Interviewer: How does a binder grip a site where a few aromatic rings sit among threonines, acidic side chains and glycine-rich backbone? That is the problem this DUF5666 domain-containing protein poses for a nanobody.

The target is: MKLLATISSFIFLFANTCNSPEGQSNQLQLTGTLEATGITSYQYGSHTLTTEDTFYALRSEKIDLSKFEGKTVSVEGEKVEGYPVDGGPDYIEVNNIKEKE

The starting binder is: QVQLVESGGGVVQAGGSLRLSCAASGSNFRILQWAWYRQAPGNVRRLVAAIFVRGTSTNYEDSVRGRFTISRDNAENTVSLQMNSLKPEDTAIYYCNVFAVDLELRPFPTSWGQGTQVTVSS

The two are predicted to dock like this:
């Protein structure tokens, strides 16, 4: 598909919310139990997200994750480049979170 | 709590090999990651190697990469550390630990075992 939409600028004045497909390729969606990070061998992340098979380190510049401690959540985010280190898990910058119940 | 028992240490000449083992016991938990640590005389306990129970994800301290191999046996609930080409600087007490969760996927407490002494003579 070619980039032809620029001439239709008048329509995009309303559709400033049109999402780029490129942004979706780095987005992760994960579901699990969120807790504050306890004692760990690694030194990153404010919280952990534990799934059936693994766990992740979490941070968020925009969202106060402490409000979701002890809950099952669905998070959306992106892997933080340069991790894992120190035997730790994948590191996720959380952009969106919702409680699953 | 998870109970951890290390074994397999001993005295070996430089260039030799040892295989360490660790068994986890207790109930109402699942292990998601195993790790080996060591504490050399006069130093803090430091990570040596880690392995997740799912997939093949492993991590090694730089000074042991290519010489040590971490492996797990999920059926036996054990982890091993094969140590080859041992050097005097590998002399330490070796400990295992885990990231464990309860049945609701919340972190489950663990405590350090007594460790197993490895001594590499020159």
């Amino acid at each position: 598909m070619k980039l032809l939409a620029t001439i239709s600028s008048f329509i995009f004045l309303f559709a400033n919310t049109c999402n780029s497909p490129e942004g979706q390729s780095n987005q992760l969606q994960l579901t699990g139990t969120l807790e504050a990070t306890g004692i760990t061998s690694y030194q990153y992340g404010s919280h952990t997200l534990t799934t059936e098979d693994t766990f992740y380190a979490l941070r968020s510049e925009k969202i106060d994750l402490s409000k979701f401690e002890g809950k099952t959540v669905s998070v959306e985010g992106e892997k933080v480049e340069g991790y894992p280190v120190d035997g730790g898990p994948d590191y996720i910058e959380v952009n969106n979170i919702k409680e699953k119940e | 709590q998870v109970q951890l028992v290390e074994s397999g240490g001993g005295v070996v000449q430089a260039g030799g090999s040892l295989r360490l083992s660790c068994a986890a016991s207790g109930s109402n938990f699942r292990i998601l990651q195993w790790a080996w640590y060591r504490q050399a005389p006069g130093n803090v306990r430091r990570l040596v190697a880690a392995i997740f129970v799912r997939g093949t994800s492993t991590n090694y301290e730089d000074s042991v990469r290519g010489r040590f191999t971490i492996s797990r046996d999920n059926a036996e609930n054990t982890v091993s550390l094969q140590m080859n080409s041992l050097k005097p600087e590998d002399t330490a007490i070796y400990y295992c630990n885990v990231f464990a969760v309860d049945l609701e996927l919340r972190p489950f407490p663990t405590s350090w075992g007594q460790g197993t002494q490895v001594t590499v003579s020159s």

Designer: It has to combine nonpolar packing with well-placed hydrogen bonds. All structures and binding outcomes here are predictions, not measurements. Numbering is sequential along each chain, not an antibody scheme. Edits are made to the template, the best binder so far.

Interviewer: Is the design with Leu32 to Asn and Arg54 to His predicted to bind more strongly?

Designer: No, far more weakly. Leu32 in CDR1 lies against target Asp53, Thr54 and Phe55, and Arg54 in CDR2 meets that aspartate. The new pose is uncertain, but losing nonpolar surface and a complementary charge could both hurt.

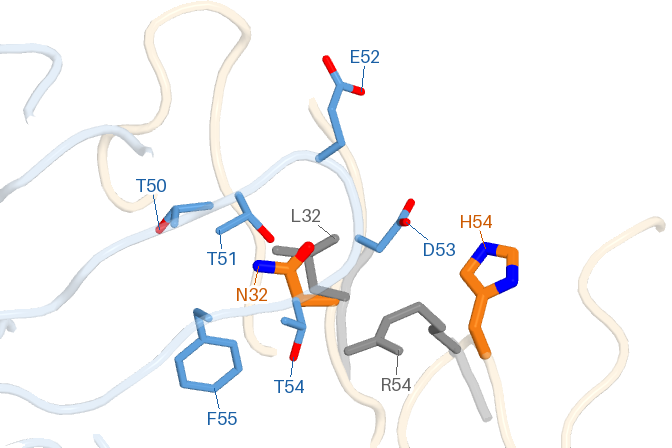
Leu32 to Asn and Arg54 to His on the template's pose near target Asp53 and Phe55, with old side chains gray, new ones orange and target residues blue. In every panel, a dashed line is a polar contact in that particular model; the text counts only contacts that most of the models share.

Interviewer: What happens to affinity with Arg30 to Trp and Phe99 to Pro?

Designer: Predicted affinity falls sharply. Arg30 in CDR1 hydrogen-bonds to target Glu52's backbone, and Phe99 in CDR3 touches target Phe55. No reliable pose emerges; proline may distort the loop.

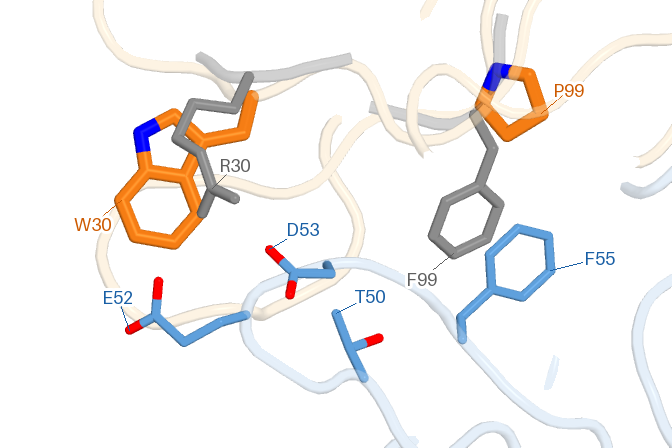
Arg30 to Trp and Phe99 to Pro on the template's pose, near target Glu52 and Phe55.

Interviewer: Do Leu32 to Tyr and Phe99 to Ser make the association less stable?

Designer: Yes, much less in the prediction, with no settled pose. Both positions border target Phe55, which tyrosine might crowd and serine leave uncovered.

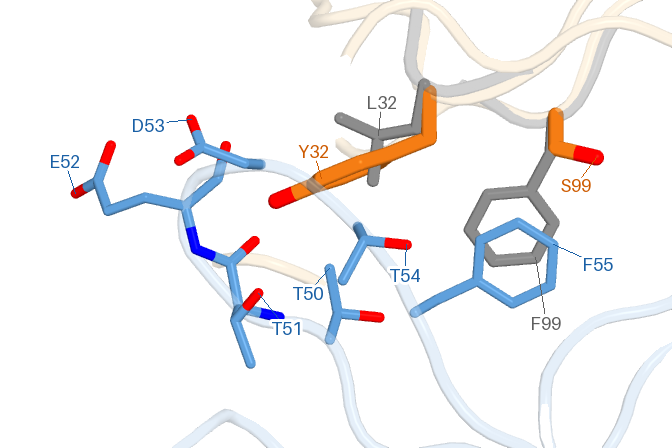
Leu32 to Tyr and Phe99 to Ser on the template's pose, around target Phe55.

Interviewer: Do Phe99 to Thr and Glu104 to Asp improve binding?

Designer: No, predicted binding worsens, and the new contacts are unclear. Glu104 in CDR3 bonds to target Thr33 through backbone that aspartate shares, so I suspect the lost ring, though neither edit is isolated.

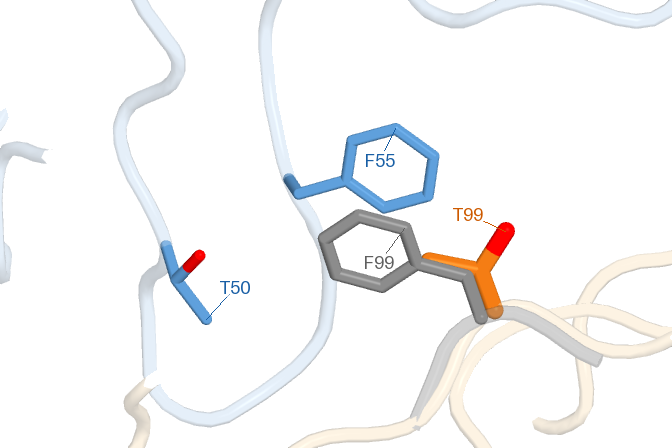
Phe99 to Thr beside target Thr50 and Phe55.

Interviewer: Are Leu32 to Lys and Phe52 to Trp worth making?

Designer: Probably not; binding is predicted to fall steeply. Phe52 in CDR2 rests against target Phe55 and Pro89. The pose becomes unreliable, perhaps because tryptophan is oversized or lysine buries a charge.

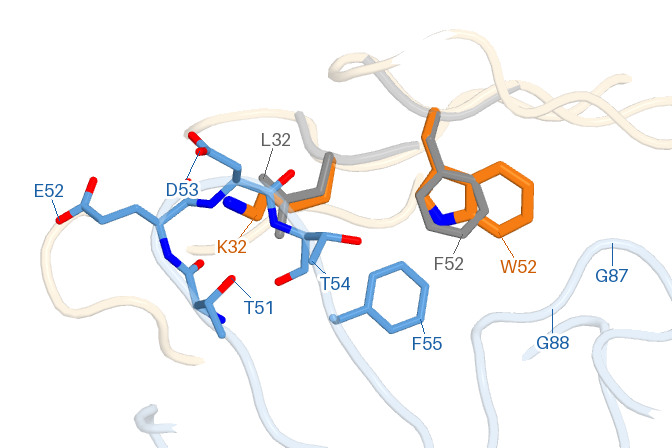
Leu32 to Lys and Phe52 to Trp on the template's pose, near target Asp53 and Phe55.

Interviewer: Is pairing Leu105 to Asp with Arg106 to Ile harmful or helpful?

Designer: Harmful, by prediction. In CDR3, Leu105 covers target Thr50 through Glu52, and Arg106 forms a salt bridge with target Glu35. The new placement is doubtful, but a more negative loop plausibly suits these acids poorly.

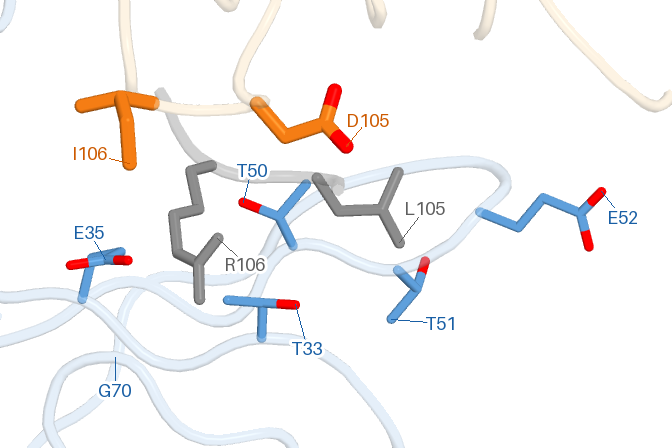
Leu105 to Asp and Arg106 to Ile near target Glu35 and Glu52.

Interviewer: Should Phe99 to Leu with Leu105 to Gly bind more strongly?

Designer: No, much weaker binding is expected, without a dependable pose. Both edits shrink side chains that pack against the target, and glycine may loosen CDR3.

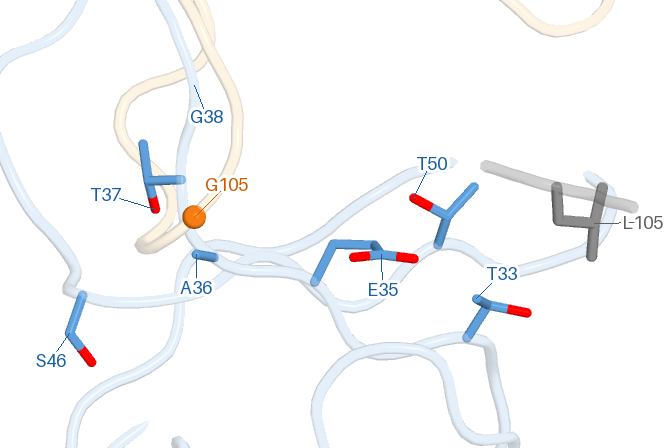
Leu105 to Gly on the template's pose, near target Thr33 and Thr50.

Interviewer: How does affinity respond to Phe52 to Tyr and Asn59 to Ala?

Designer: Computed affinity falls. Asn59 in CDR2 touches target Gly87, which alanine may not reach, while tyrosine adds a hydroxyl to the ring beside target Pro89. The pose is too uncertain to say which matters.

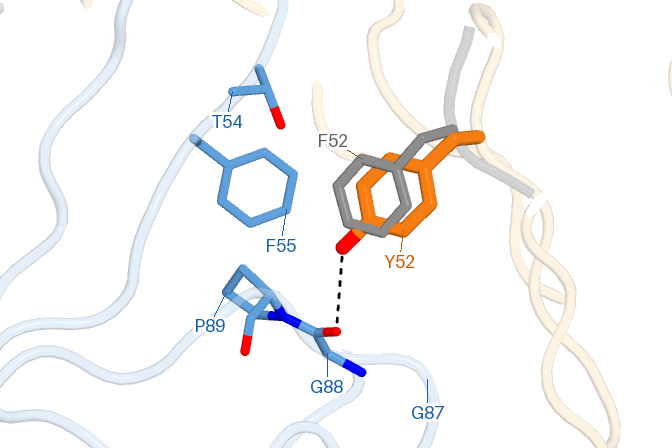
Phe52 to Tyr beside target Phe55 and Pro89.

Interviewer: Do Gln33 to Arg and Phe108 to Leu destabilize the association?

Designer: No, it is predicted to become far more stable, and this design becomes the template. Gln33 in CDR1 touches target Phe55 and hydrogen-bonds to target Gly87's backbone. The longer arginine gives up the ring contact, keeps that bond and adds one to target Ser41. In the binder's framework, Tyr37 gains hydrogen bonds to target Ser41 and Asp86's backbone, and Leu47 now meets target Gly87. Position 108 in CDR3 makes no lasting contact either way, but the edits come together, so neither gets sole credit.

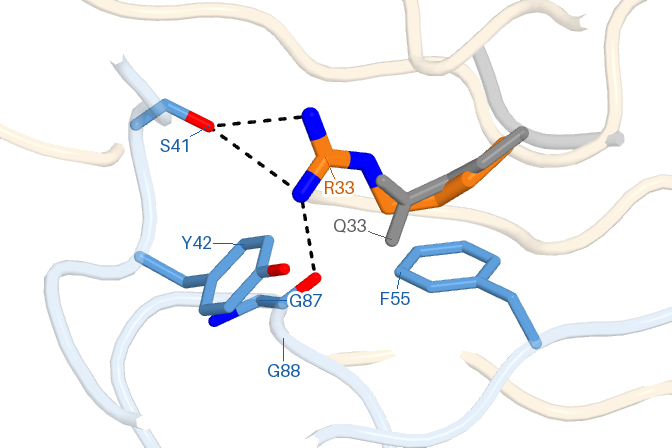
Gln33 to Arg among target Ser41, Phe55 and Gly87.

Interviewer: Does binding improve with Arg33 to Thr and Leu105 to Tyr?

Designer: No, modelled binding is much worse and the pose unresolved. Threonine is probably too short to span target Ser41 and Gly87, and tyrosine may crowd target Thr50.

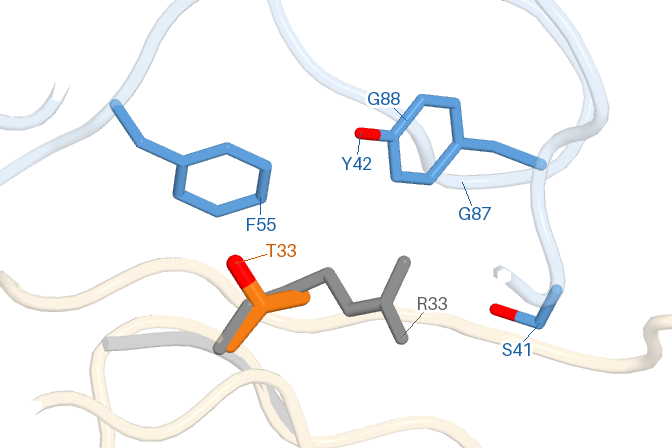
Arg33 to Thr on the template's pose, near target Ser41 and Gly87.

Interviewer: Is Arg30 to Lys with Phe52 to Met worthwhile?

Designer: Probably not; a large loss is predicted. Lysine keeps the bond to target Glu52's backbone and adds a salt bridge to that residue. Methionine still meets target Phe55 and Pro89 but misses Gly88, and binder Asn97 loses its hydrogen bond to target Ser41. These modest changes hardly explain so large a drop.

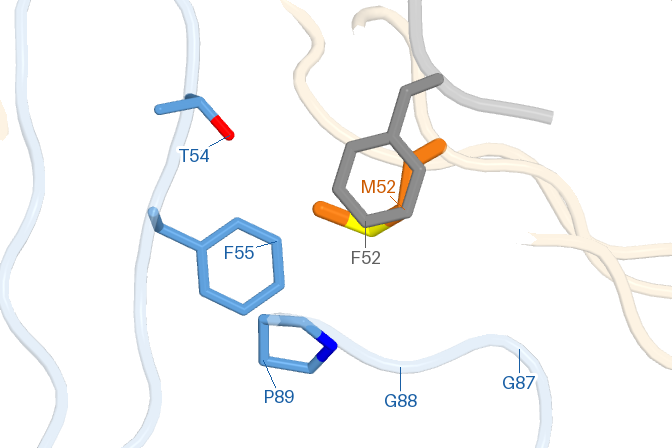
Phe52 to Met beside target Phe55, Gly88 and Pro89.

Interviewer: Do Arg33 to Pro and Phe99 to Tyr help or harm?

Designer: They are predicted to harm greatly, leaving no trustworthy pose. Proline cannot donate arginine's hydrogen bonds, and tyrosine's hydroxyl may fit poorly near target Phe55.

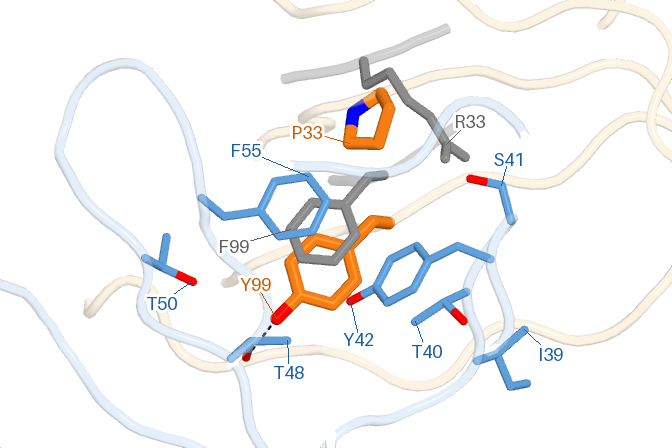
Arg33 to Pro and Phe99 to Tyr near target Ser41, Tyr42 and Phe55.

Interviewer: Is stronger binding expected from Arg30 to Ile and Leu105 to Ile?

Designer: No, far weaker. Both original residues contact target Glu52, and the new contacts are uncertain. Position 30 loses a charged hydrogen-bond donor, while branching nearer the backbone may be awkward at 105.

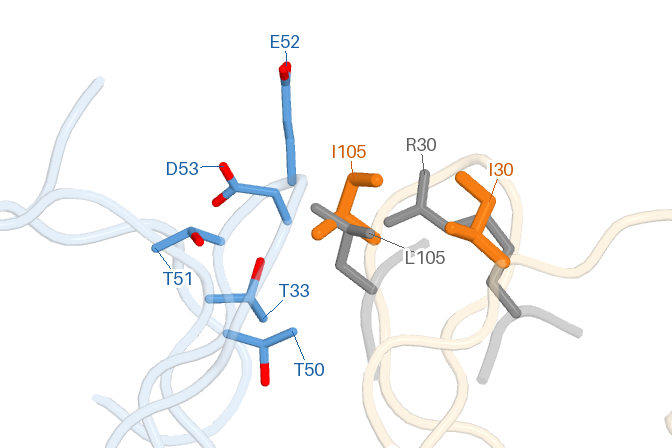
Arg30 to Ile and Leu105 to Ile near target Thr50 and Glu52.

Interviewer: What do Asn97 to Lys and Leu105 to Val do to affinity?

Designer: It drops steeply in the prediction, with no clear pose. Lysine at the base of CDR3 may disrupt asparagine's bond to target Ser41, and valine may fall short of leucine's contacts.

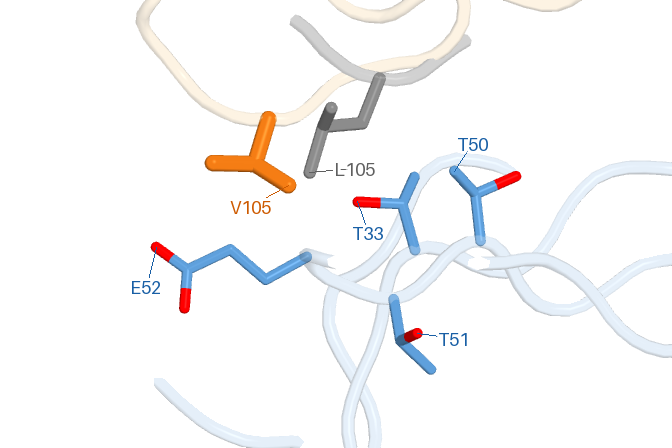
Leu105 to Val beside target Thr50, Thr51 and Glu52.

Interviewer: Is the complex less stable with Arg33 to Gln and Phe99 to Glu?

Designer: Yes, far less as modelled, and its geometry is doubtful. Restoring glutamine probably forfeits arginine's reach, while glutamate puts a charge where a ring meets target Phe55.

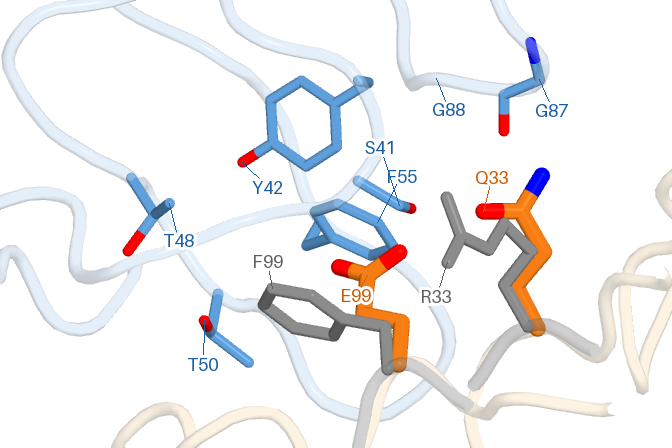
Arg33 to Gln and Phe99 to Glu on the template's pose, near target Ser41 and Phe55.

Interviewer: Do Arg33 to Lys and Phe52 to Tyr improve binding?

Designer: No, predicted binding is far worse, with no convincing placement. Lysine keeps the charge but lacks the forked tip that can link target Ser41 and Gly87. Tyrosine again accompanies a loss, so its hydroxyl may be unwelcome.

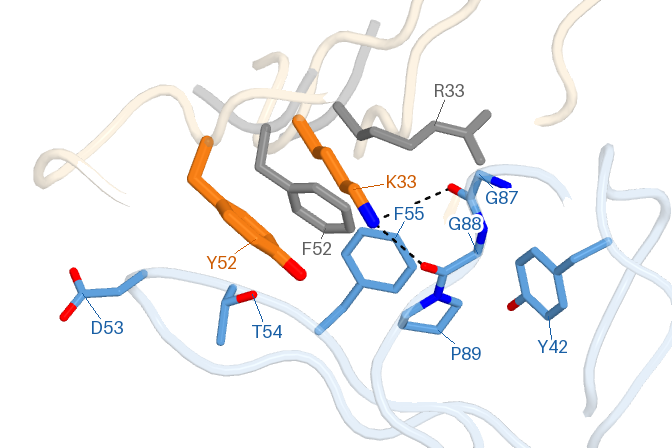
Arg33 to Lys and Phe52 to Tyr near target Phe55, Gly87 and Pro89.

Interviewer: Would Leu32 to Ala with Leu105 to Phe pay off?

Designer: Probably not; expect much weaker binding. The pose is uncertain, but alanine likely leaves a gap by target Phe55, and phenylalanine may fit poorly along target Thr50 through Glu52.

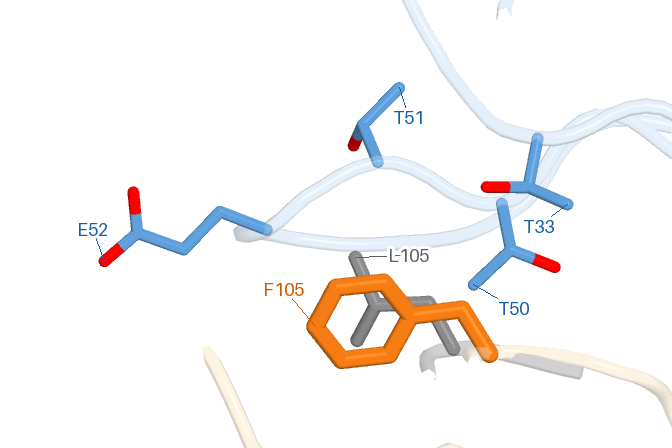
Leu105 to Phe beside target Thr50 and Glu52.

Interviewer: Are Pro107 to Leu and Thr110 to Glu harmful or helpful?

Designer: Helpful, by prediction, and both join the template. In CDR3, Pro107 simply leans on target Glu35. Leucine, which has the backbone NH that proline lacks, makes a backbone hydrogen bond to that residue and covers target Thr48, Thr50 and Phe55. Thr110 touches target Ile39, whereas glutamate reaches target Thr40 and Ser41, bonding to the serine's side chain and backbone.

Binder Phe99 also gains contact with target Thr40, and binder Leu105 a backbone bond to target Thr33. Together these gains seem to outweigh the bonds lost from binder Arg33 and Asn97 to target Ser41, and from binder Tyr37 to target Asp86.

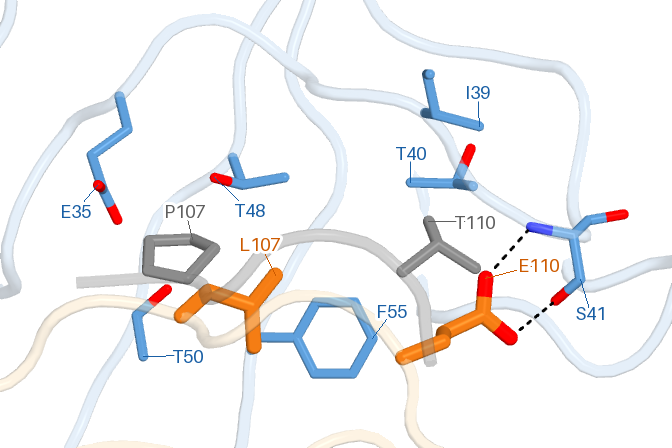
Pro107 to Leu and Thr110 to Glu near target Glu35, Ser41 and Phe55.

Interviewer: Are Arg30 to Glu and Phe52 to Leu predicted to strengthen binding?

Designer: No, to weaken it greatly, with no credible pose. Glutamate may repel target Glu52, and leucine lacks the flat face that covers target Phe55, Gly88 and Pro89.

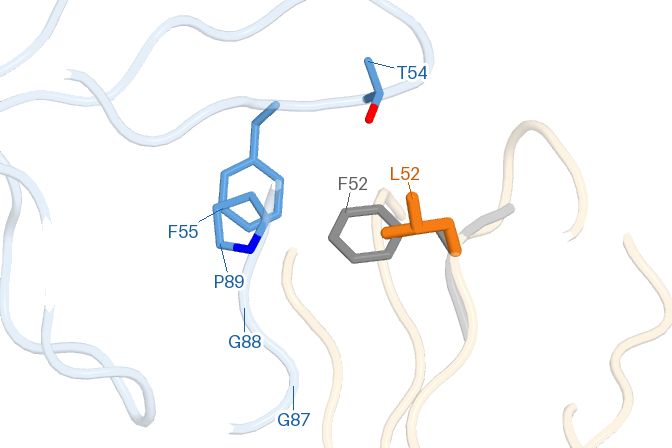
Phe52 to Leu on the template's pose, near target Phe55 and Pro89.

Interviewer: Which design is best overall?

Designer: The one carrying Gln33 to Arg, Pro107 to Leu, Phe108 to Leu and Thr110 to Glu. It is predicted to bind far better than the start, with a confidently modelled interface.

Its sequence is: QVQLVESGGGVVQAGGSLRLSCAASGSNFRILRWAWYRQAPGNVRRLVAAIFVRGTSTNYEDSVRGRFTISRDNAENTVSLQMNSLKPEDTAIYYCNVFAVDLELRLLPESWGQGTQVTVSS

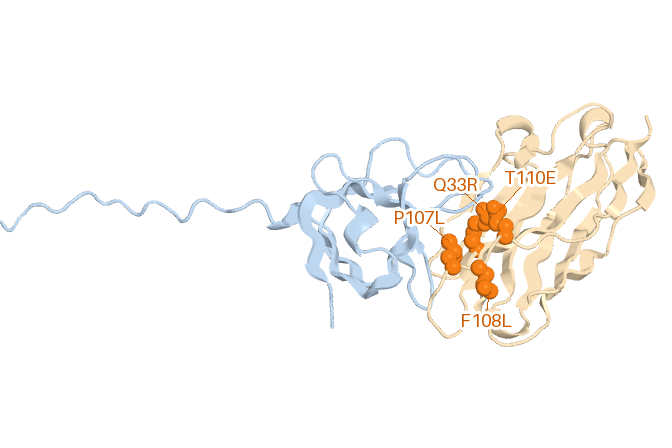
The final complex, with the target pale blue, the binder pale orange and side chains changed from the start as orange spheres.

Interviewer: So what does this target want?

Designer: The predictions favor surrounding target Phe55 with nonpolar side chains: leucines at binder positions 32 and 107, and phenylalanines at 52 and 99. Around them, they favor binder Arg30 and Arg33 bonding to the backbone of target Glu52 and Gly87, binder Tyr37 and Glu110 bonding to target Ser41, and binder Arg54 and Arg106 facing the target's acids. Binder Leu105 and Leu107 hold CDR3 to a target strand through their backbones.

They disfavor shrinking, enlarging or adding polarity to binder Leu32, Phe52, Phe99 and Leu105, and placing acids beside target Glu52. Because every design pairs its edits, each single-position preference remains an inference.